# Reading the interface of a TorD chaperone minibinder

An arginine sits on a loop of our target, a bacterial cytoplasmic chaperone of the TorD family, offering a charged tip to pair with and a long stem to lean against. The site runs from this loop past a small methionine patch to a helix that ends in a glycine-proline turn.

The target sequence: MDIKEFVCREKKRGDCYRLLSACFYQPEKEVFIKEGIFENLASLLKEVSPEASDFAAEMGKVFLISGEVELNVDYAKLFVGPNELLAPPYGSVYLDGERRVMGDSTMEVIKMYEEQGLSIDKEFRNLPDHITVELEFMYYLIFRETEALEKSDIATALNSIKIQELFLNRFLNQWIQPFCNKMREGATNGFYRSLADCTLTFINSFHPGDVLPEELLNANAQV

The starting binder, a 91-residue helical miniprotein: MSEELREILDNIIDFEYEEVEDIYRELDDDDDDEDLISGIWLFFFYYDNYKFIKKLAKKAPDFLPYLEEYLELLKATMKEIKEKAKKRKKR

Predicted starting complex, target first:
Amino acid sequence: MDIKEFVCREKKRGDCYRLLSACFYQPEKEVFIKEGIFENLASLLKEVSPEASDFAAEMGKVFLISGEVELNVDYAKLFVGPNELLAPPYGSVYLDGERRVMGDSTMEVIKMYEEQGLSIDKEFRNLPDHITVELEFMYYLIFRETEALEKSDIATALNSIKIQELFLNRFLNQWIQPFCNKMREGATNGFYRSLADCTLTFINSFHPGDVLPEELLNANAQV
Amino acid sequence: MSEELREILDNIIDFEYEEVEDIYRELDDDDDDEDLISGIWLFFFYYDNYKFIKKLAKKAPDFLPYLEEYLELLKATMKEIKEKAKKRKKR
């Protein structure tokens, strides 16, 4: 795989993270349909994770025929609460012994965001380890990788790939399976069951650094 | 809870939201009071969820009891924020 093909694939991988994050927002049918979220996601996944692409297409079909109140009732029961969430969308609930929001793993995630130059002060209003924020962080890291590669900055690109591996191995990959299992168990609408399958299939299909072009392999070996 | 009481509590919560925003804005960039910042983020989180559930409850009344639970969470979180902010000023 030459480096141009690698950059193209990485940009698609990054866009998949961004669109998946959008799928976890409060469902507003007119907005989601108008922006073509499910069609774009299925198209991006077609080359990269065909099985996840099939789930994204199913998401779009079910979303279109579902009532907006029905979708929001499921969303509220799964993700909002306040108590007894069916599928709490926060890493600390799965990773920490106390199994609640704002745990020790949440503080570790904040530290990693800050080390990457992300401001979490006055503009930040979400819990840092919410599924949407962690998915968007992966998009951010992939975007920095691809920008570095376009400038021939191999060292910055390799560093971003290492951070992606660390973040997935320590946080997102550790809780995505039980989170998606709870979504499937708790959802009454097929949209959220297909979203769980799409997300899990996509994240399991990709491991940063598994397939590197020769230019990155040669530079990485000299370290 | 009566609709009149809920409306009064909504106005109180909206005022408290503005107070939390003021406290958050006054923090210096190099402040590292993680407990205060975490409390502020929890308040914003509960506030946004309360507004969402309130809108949903108009069409799905089974969610009405959740409004009271969020109001109690907001009240407790606001009390903790005010206490921590007062301690910071004393240093």

Every structure here, and every call on binding, comes from computation rather than measurement. Each design applies a few binder swaps to the working design, the best one so far, and is judged against it.

## The turn and the methionine patch

Q: Do E34L, S38R, L42M and Y70W together improve, impair or maintain binding?

A: They likely impair it, so the starting binder remains the working design. On binder helix 3, Y70 hydrogen-bonds to the backbone of target V80 and lies against target G81 and P82. Tryptophan lacks that hydroxyl and keeps only the proline contact.

On binder helix 2, R38 gains a hydrogen bond to the backbone of target M102, M42 shifts from target M102 to V101, and position 34 still only grazes target M107. The lost tyrosine bond is a plausible cost, though four swaps share the result.

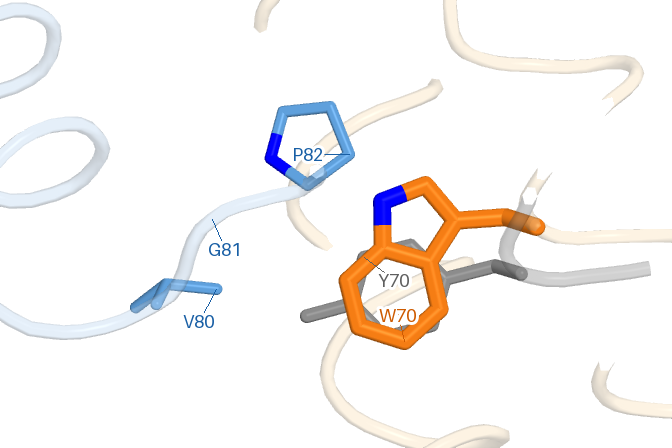
Y70W beside target V80, G81 and P82, with the old side chain gray, the new one orange and target residues blue. The close-ups each come from a single predicted structure, whose polar contacts are dashed; the description keeps to bonds found in a majority of the models.

Q: What is the verdict on Y17Q with I53Y: tighter, looser or the same?

A: Looser, by prediction, and the pair is dropped. On binder helix 1, Y17 rests along target R125 and hydrogen-bonds to it, while glutamine hardly reaches it. On helix 2, Y53 extends isoleucine's contact with target V80 to A76 and G81, bonding to the G81 backbone. Yet binder L56 loses target N72 and V73, and binder F63 loses target A76. The bigger ring may be crowding out its neighbors.

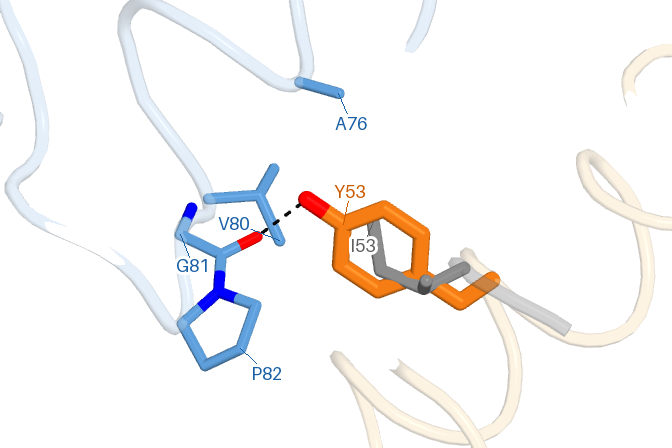
I53Y with target A76, V80, G81 and P82.

## Along the arginine loop

Q: Real talk: is combining E21Q, W41H, L42V and E69Y bad news for binding?

A: No, the predicted news is neutral, and the working design stands. Binder W41, on helix 2, spreads across target M102, I110, I120, F124 and P128, whereas histidine keeps only I120. That broad footprint may be worth less than it looks.

Binder V42 still meets target M102, and Q21 gives up a faint touch on target R125. Binder Y69 stays against target P82 and N83 but loses glutamate's hydrogen bond to N83.

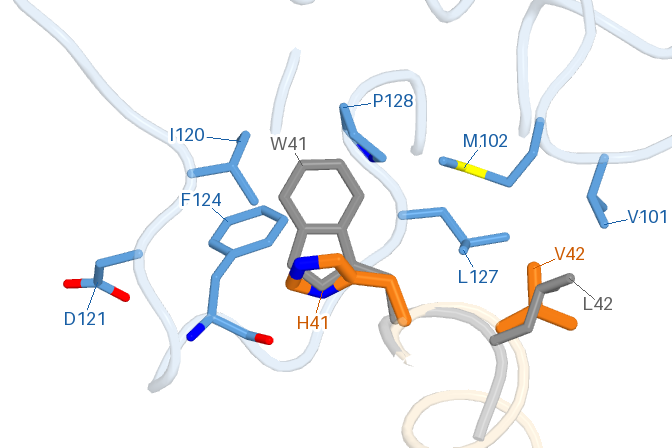
W41H and L42V among target V101, M102, I120, F124, L127 and P128.

Q: Should Y17F plus R25A improve, impair or maintain binding?

A: They likely maintain it, and neither is kept. Binder F17 still leans on target R125 without the hydrogen bond, which suggests the hydroxyl is dispensable. Alanine at binder position 25 removes only a glancing contact with target K122.

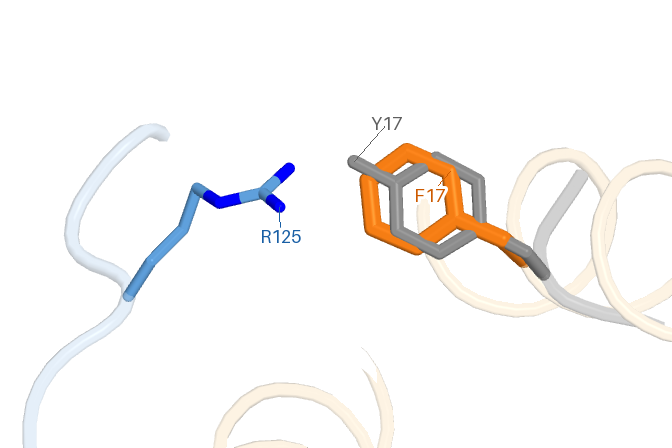
Y17F next to target R125.

Q: Tighter, looser or the same with Y24I and D48Q?

A: About the same in the model, so we keep the working design. On helix 1, binder I24 still touches target K122 but loses tyrosine's bond to the target D121 backbone. On helix 2, neutral Q48 gives up aspartate's salt bridge with target R125, and binder Y17 lets go of that arginine too.

Binder W41 gains a bond to the target N126 backbone, which may compensate. Alternatively, holding the arginine may be worth little, as is common for polar contacts that compete with water.

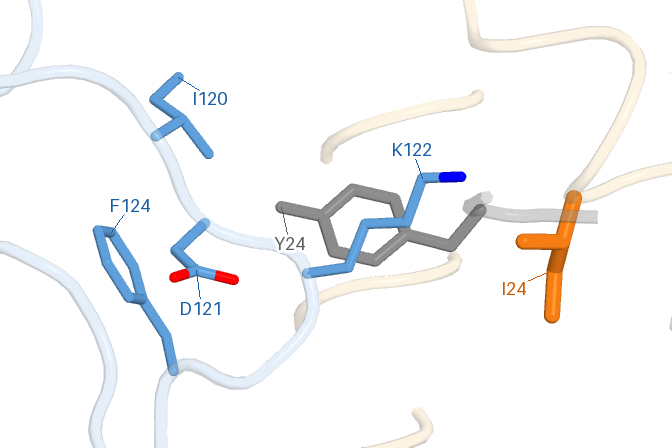
Y24I with target I120, D121, K122 and F124.

## The face of the target helix

Q: Do L56N and A60V spell trouble for binding?

A: Yes, binding is predicted to suffer, and the design is set aside. Binder L56, on helix 2, covers target N72 and V73, while polar asparagine only brushes target Q26 and N72. In the binder loop that follows, V60 settles against target V73, though binder F63 loses that contact. Removing leucine's hydrophobic cover is a reasonable suspect, but the swaps are not separated here.

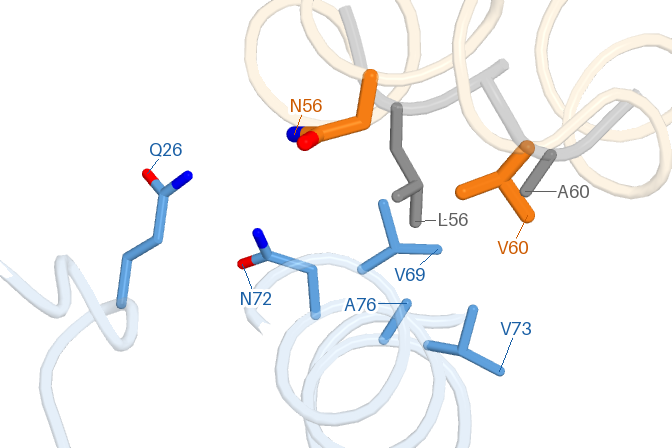
L56N and A60V facing target Q26, V69, N72, V73 and A76.

## Binder helix 2 and its flanks

Q: What is your estimate for W41R with F45H: improved, impaired or maintained binding?

A: Likely improved, and this becomes the working design. On binder helix 2, H45 keeps phenylalanine's contacts with target Y90 and L127 and adds a hydrogen bond to Y90. Histidine seems to suit this spot by being both flat and polar.

Binder R41 retains only target I120 from tryptophan's footprint, and binder L42 picks up target V101. The new bond is an appealing explanation, but the credit belongs to the pair.

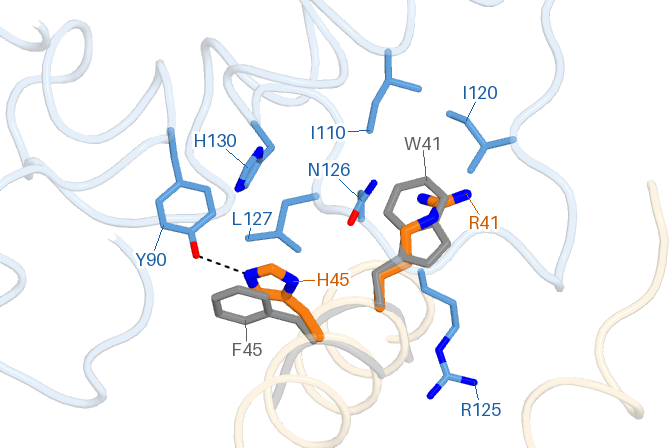
W41R and F45H with target Y90, I110, I120, R125, N126, L127 and H130.

Q: Do Y24E and Y70V make binding tighter, looser or the same?

A: Looser, the prediction says, so both are discarded. Binder E24 stays against target K122 but loses a backbone hydrogen bond to it and forms no salt bridge. Binder V70 is too short to span the target turn, keeping P82 while losing G81 and the bond to V80. As with tryptophan, losing that bond accompanies a poorer result.

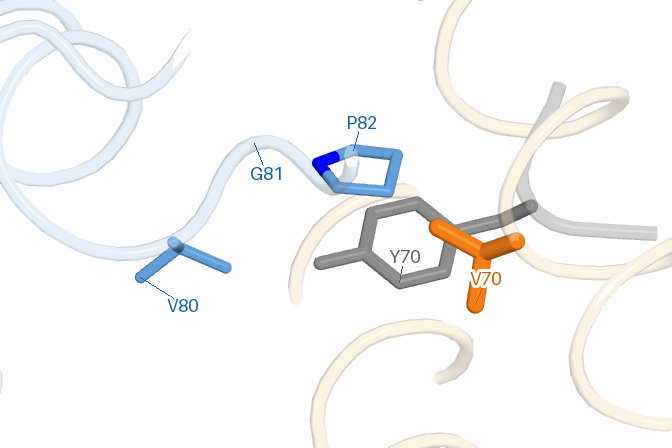
Y70V beside target V80, G81 and P82.

Q: Honestly, are R41I, F44G, L56M and F63W bad news?

A: Yes, predicted binding suffers badly, and none is kept. Before the swaps, binder R41 meets target I120, F44 meets target R125, L56 covers target N72 and V73, and F63 on helix 3 covers target V73, A76 and K77.

Afterward the model cannot place the binder reliably, leaving no new contacts to interpret. Glycine might destabilize helix 2, or tryptophan might overfill its space, but these are guesses.

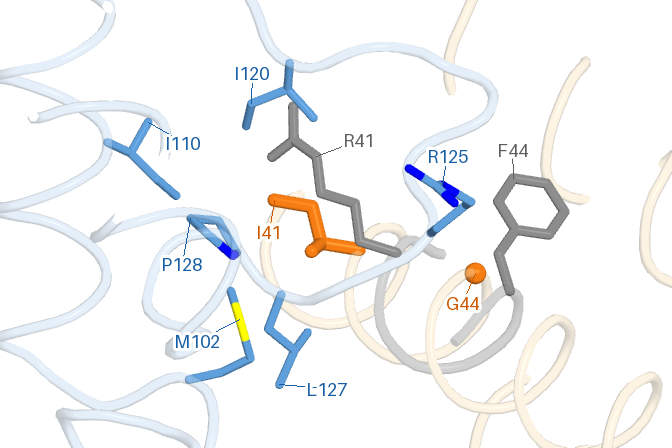
R41I and F44G with target M102, I110, I120, R125, L127 and P128.

Q: Will F44Y and A60V improve, impair or maintain binding?

A: They likely improve it, and both join the working design. Binder Y44 rests against target R125 just as phenylalanine does, so the contacts reveal no benefit from its hydroxyl. Binder V60 turns alanine's faint touch on target V73 into a proper hydrophobic contact, while binder K59 leaves target V69.

A60V also appears in the poorer design with L56N, which points toward asparagine as the problem there.

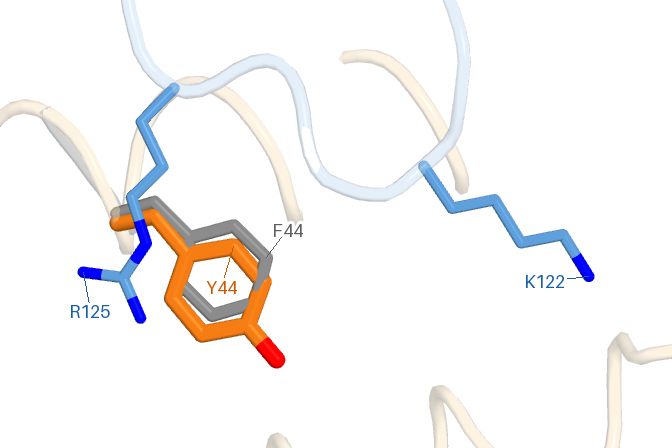
F44Y near target K122 and R125.

## The edges of the site

Q: Your call on L27I and S38L: tighter, looser or the same?

A: The same, as modelled, and neither carries forward. Binder I27, on helix 1, preserves a backbone hydrogen bond to target K122. Binder L38 covers target M102, M107 and I110, a greasy patch that serine scarcely reaches. Binder D29 also gains a salt bridge with target K122, and binder R41 a bond to the target D121 backbone. These additions do not explain the unchanged outcome.

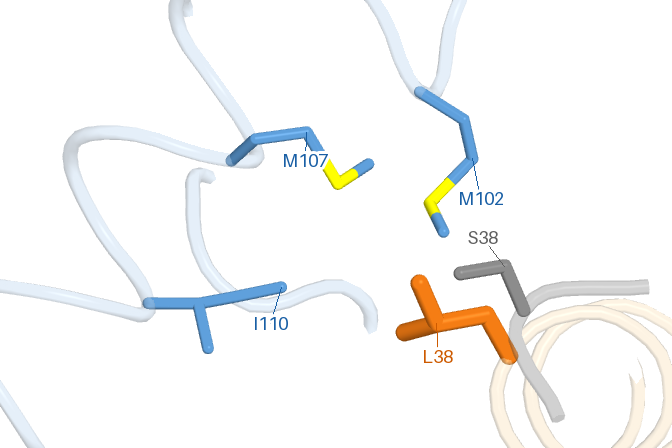
S38L against target M102, M107 and I110.

Q: Is there bad news in Y24I with Y66W?

A: No, the forecast is neutral, and the working design is unchanged. Binder I24 loses a bond to the target K122 backbone but touches K122 and E123. On helix 3, the larger W66 adds target A76 and K77 to tyrosine's contacts with G81 and P82. Meanwhile binder V60 slips off target V73, so gains and losses may cancel.

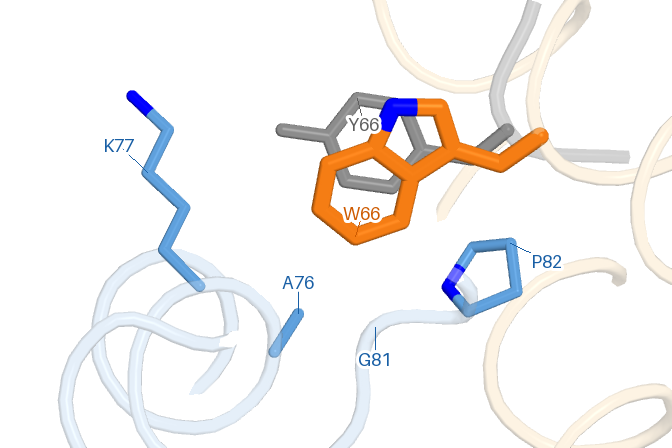
Y66W with target A76, K77, G81 and P82.

## From the turn back to the arginine loop

Q: Are L56S and Y70I expected to improve, impair or maintain binding?

A: They likely impair it severely, and both are dropped. Small, polar S56 leaves target N72 and V73 altogether. Binder I70 keeps only target P82, again losing the bond to the V80 backbone. Binder N49 gains a bond to that backbone, but binder L42, V60 and F63 each lose a contact. Disturbing positions 56 and 70 together seems to unsettle the wider interface.

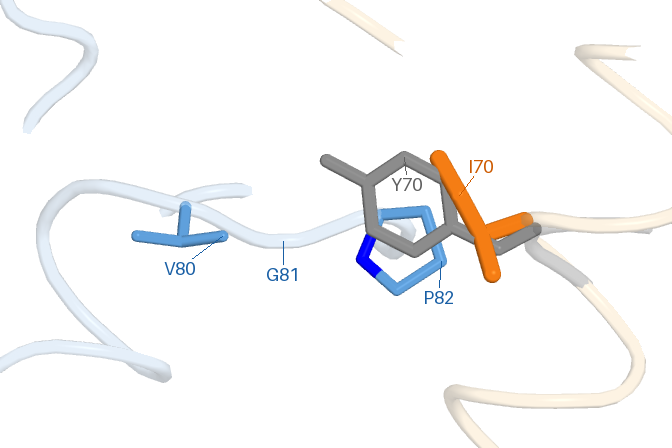
Y70I beside target V80, G81 and P82.

Q: What is the ruling on L42D and Y47F: tighter, looser or the same?

A: Much looser by prediction, so the working design stays. Binder L42 nestles against target V101 and L127, whereas aspartate only skims target M102 and L127. Binder F47, also on helix 2, loses just a marginal touch on target R125. The likelier culprit is the aspartate, since a charge is costly to shield from water among hydrophobic side chains.

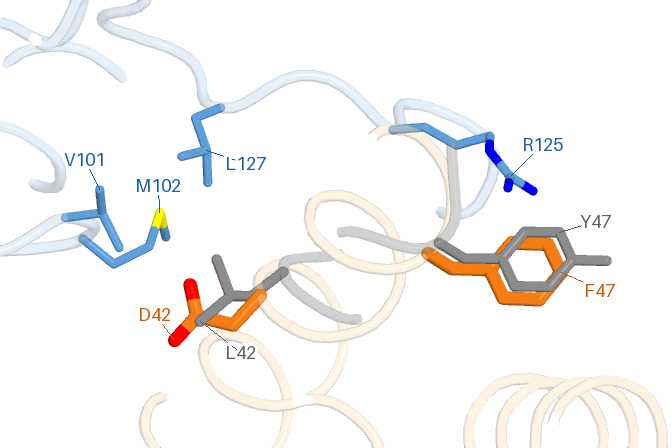
L42D and Y47F with target V101, M102, R125 and L127.

Q: Straight talk: do I8E, Y24A, I37T and R41N hurt binding?

A: No, good news: predicted binding rises, and all four are kept. Binder N41 trades arginine's contact with target I120 for one with F124, and hydrogen-bonds to the backbone of target D121 and F124. A short amide is well suited to pairing with exposed loop backbone.

On the same helix, binder T37 newly reaches target D121, and H45 gains target N126. Binder A24 still touches target K122 without tyrosine's hydrogen bond, and position 8 stays clear of the target. Asparagine offers the clearest rationale, though it is never tested alone.

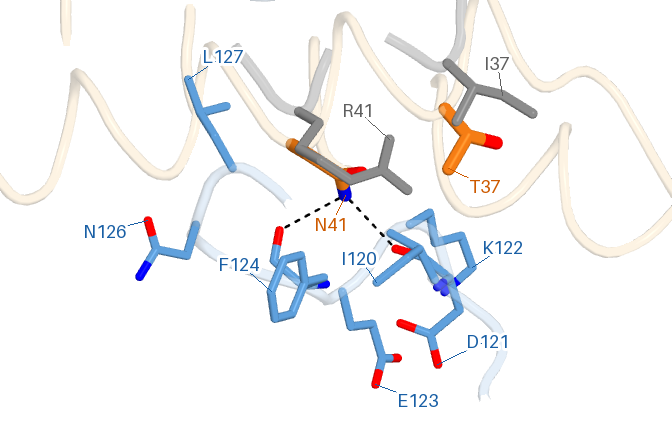
R41N and I37T along target I120, D121, K122, E123, F124, N126 and L127.

## What this target wants

That last design is the best overall, with a confidently modelled interface and far better predicted binding than the start. It carries I8E, Y24A, I37T, W41N, F44Y, F45H and A60V.

Its sequence: MSEELREELDNIIDFEYEEVEDIARELDDDDDDEDLTSGINLFYHYYDNYKFIKKLAKKVPDFLPYLEEYLELLKATMKEIKEKAKKRKKR

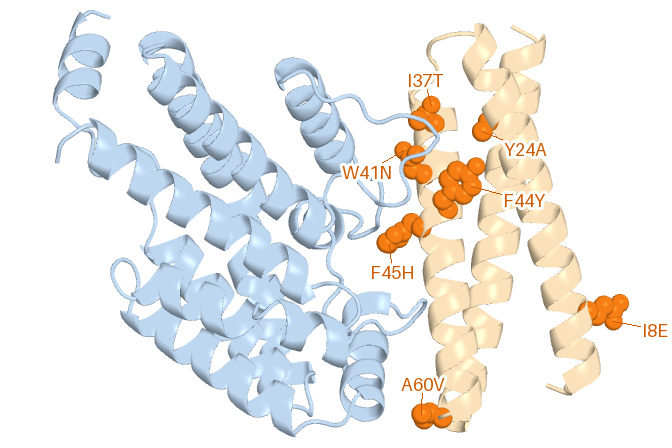
The whole final complex, with the target pale blue, the binder pale orange and side chains that differ from the start as orange spheres.

Because the swaps come in groups, advice on single positions is inference. Along the target helix, the predictions favor a hydrophobic face of binder F52, I53, L56, V60 and F63, covering target V73, A76 and V80. At the turn, they favor binder Y70 bonding to the target V80 backbone. Every design replacing L56 or Y70 is predicted to bind worse.

Near the arginine loop, they favor well-placed polar groups: binder N41 against the target backbone and H45 against target Y90. Beside these, binder L42 supplies hydrophobic contact with target L127, and Y44 lies along target R125. Binder position 24 and the salt bridge from D48 appear more forgiving.

The predictions argue against a charge at binder position 42, small polar residues at 56, a bulky ring at 53 and losing the tyrosine at 70. Extra hydrophobic bulk at 38 or 66 brings no clear predicted gain, even when it touches more of the target.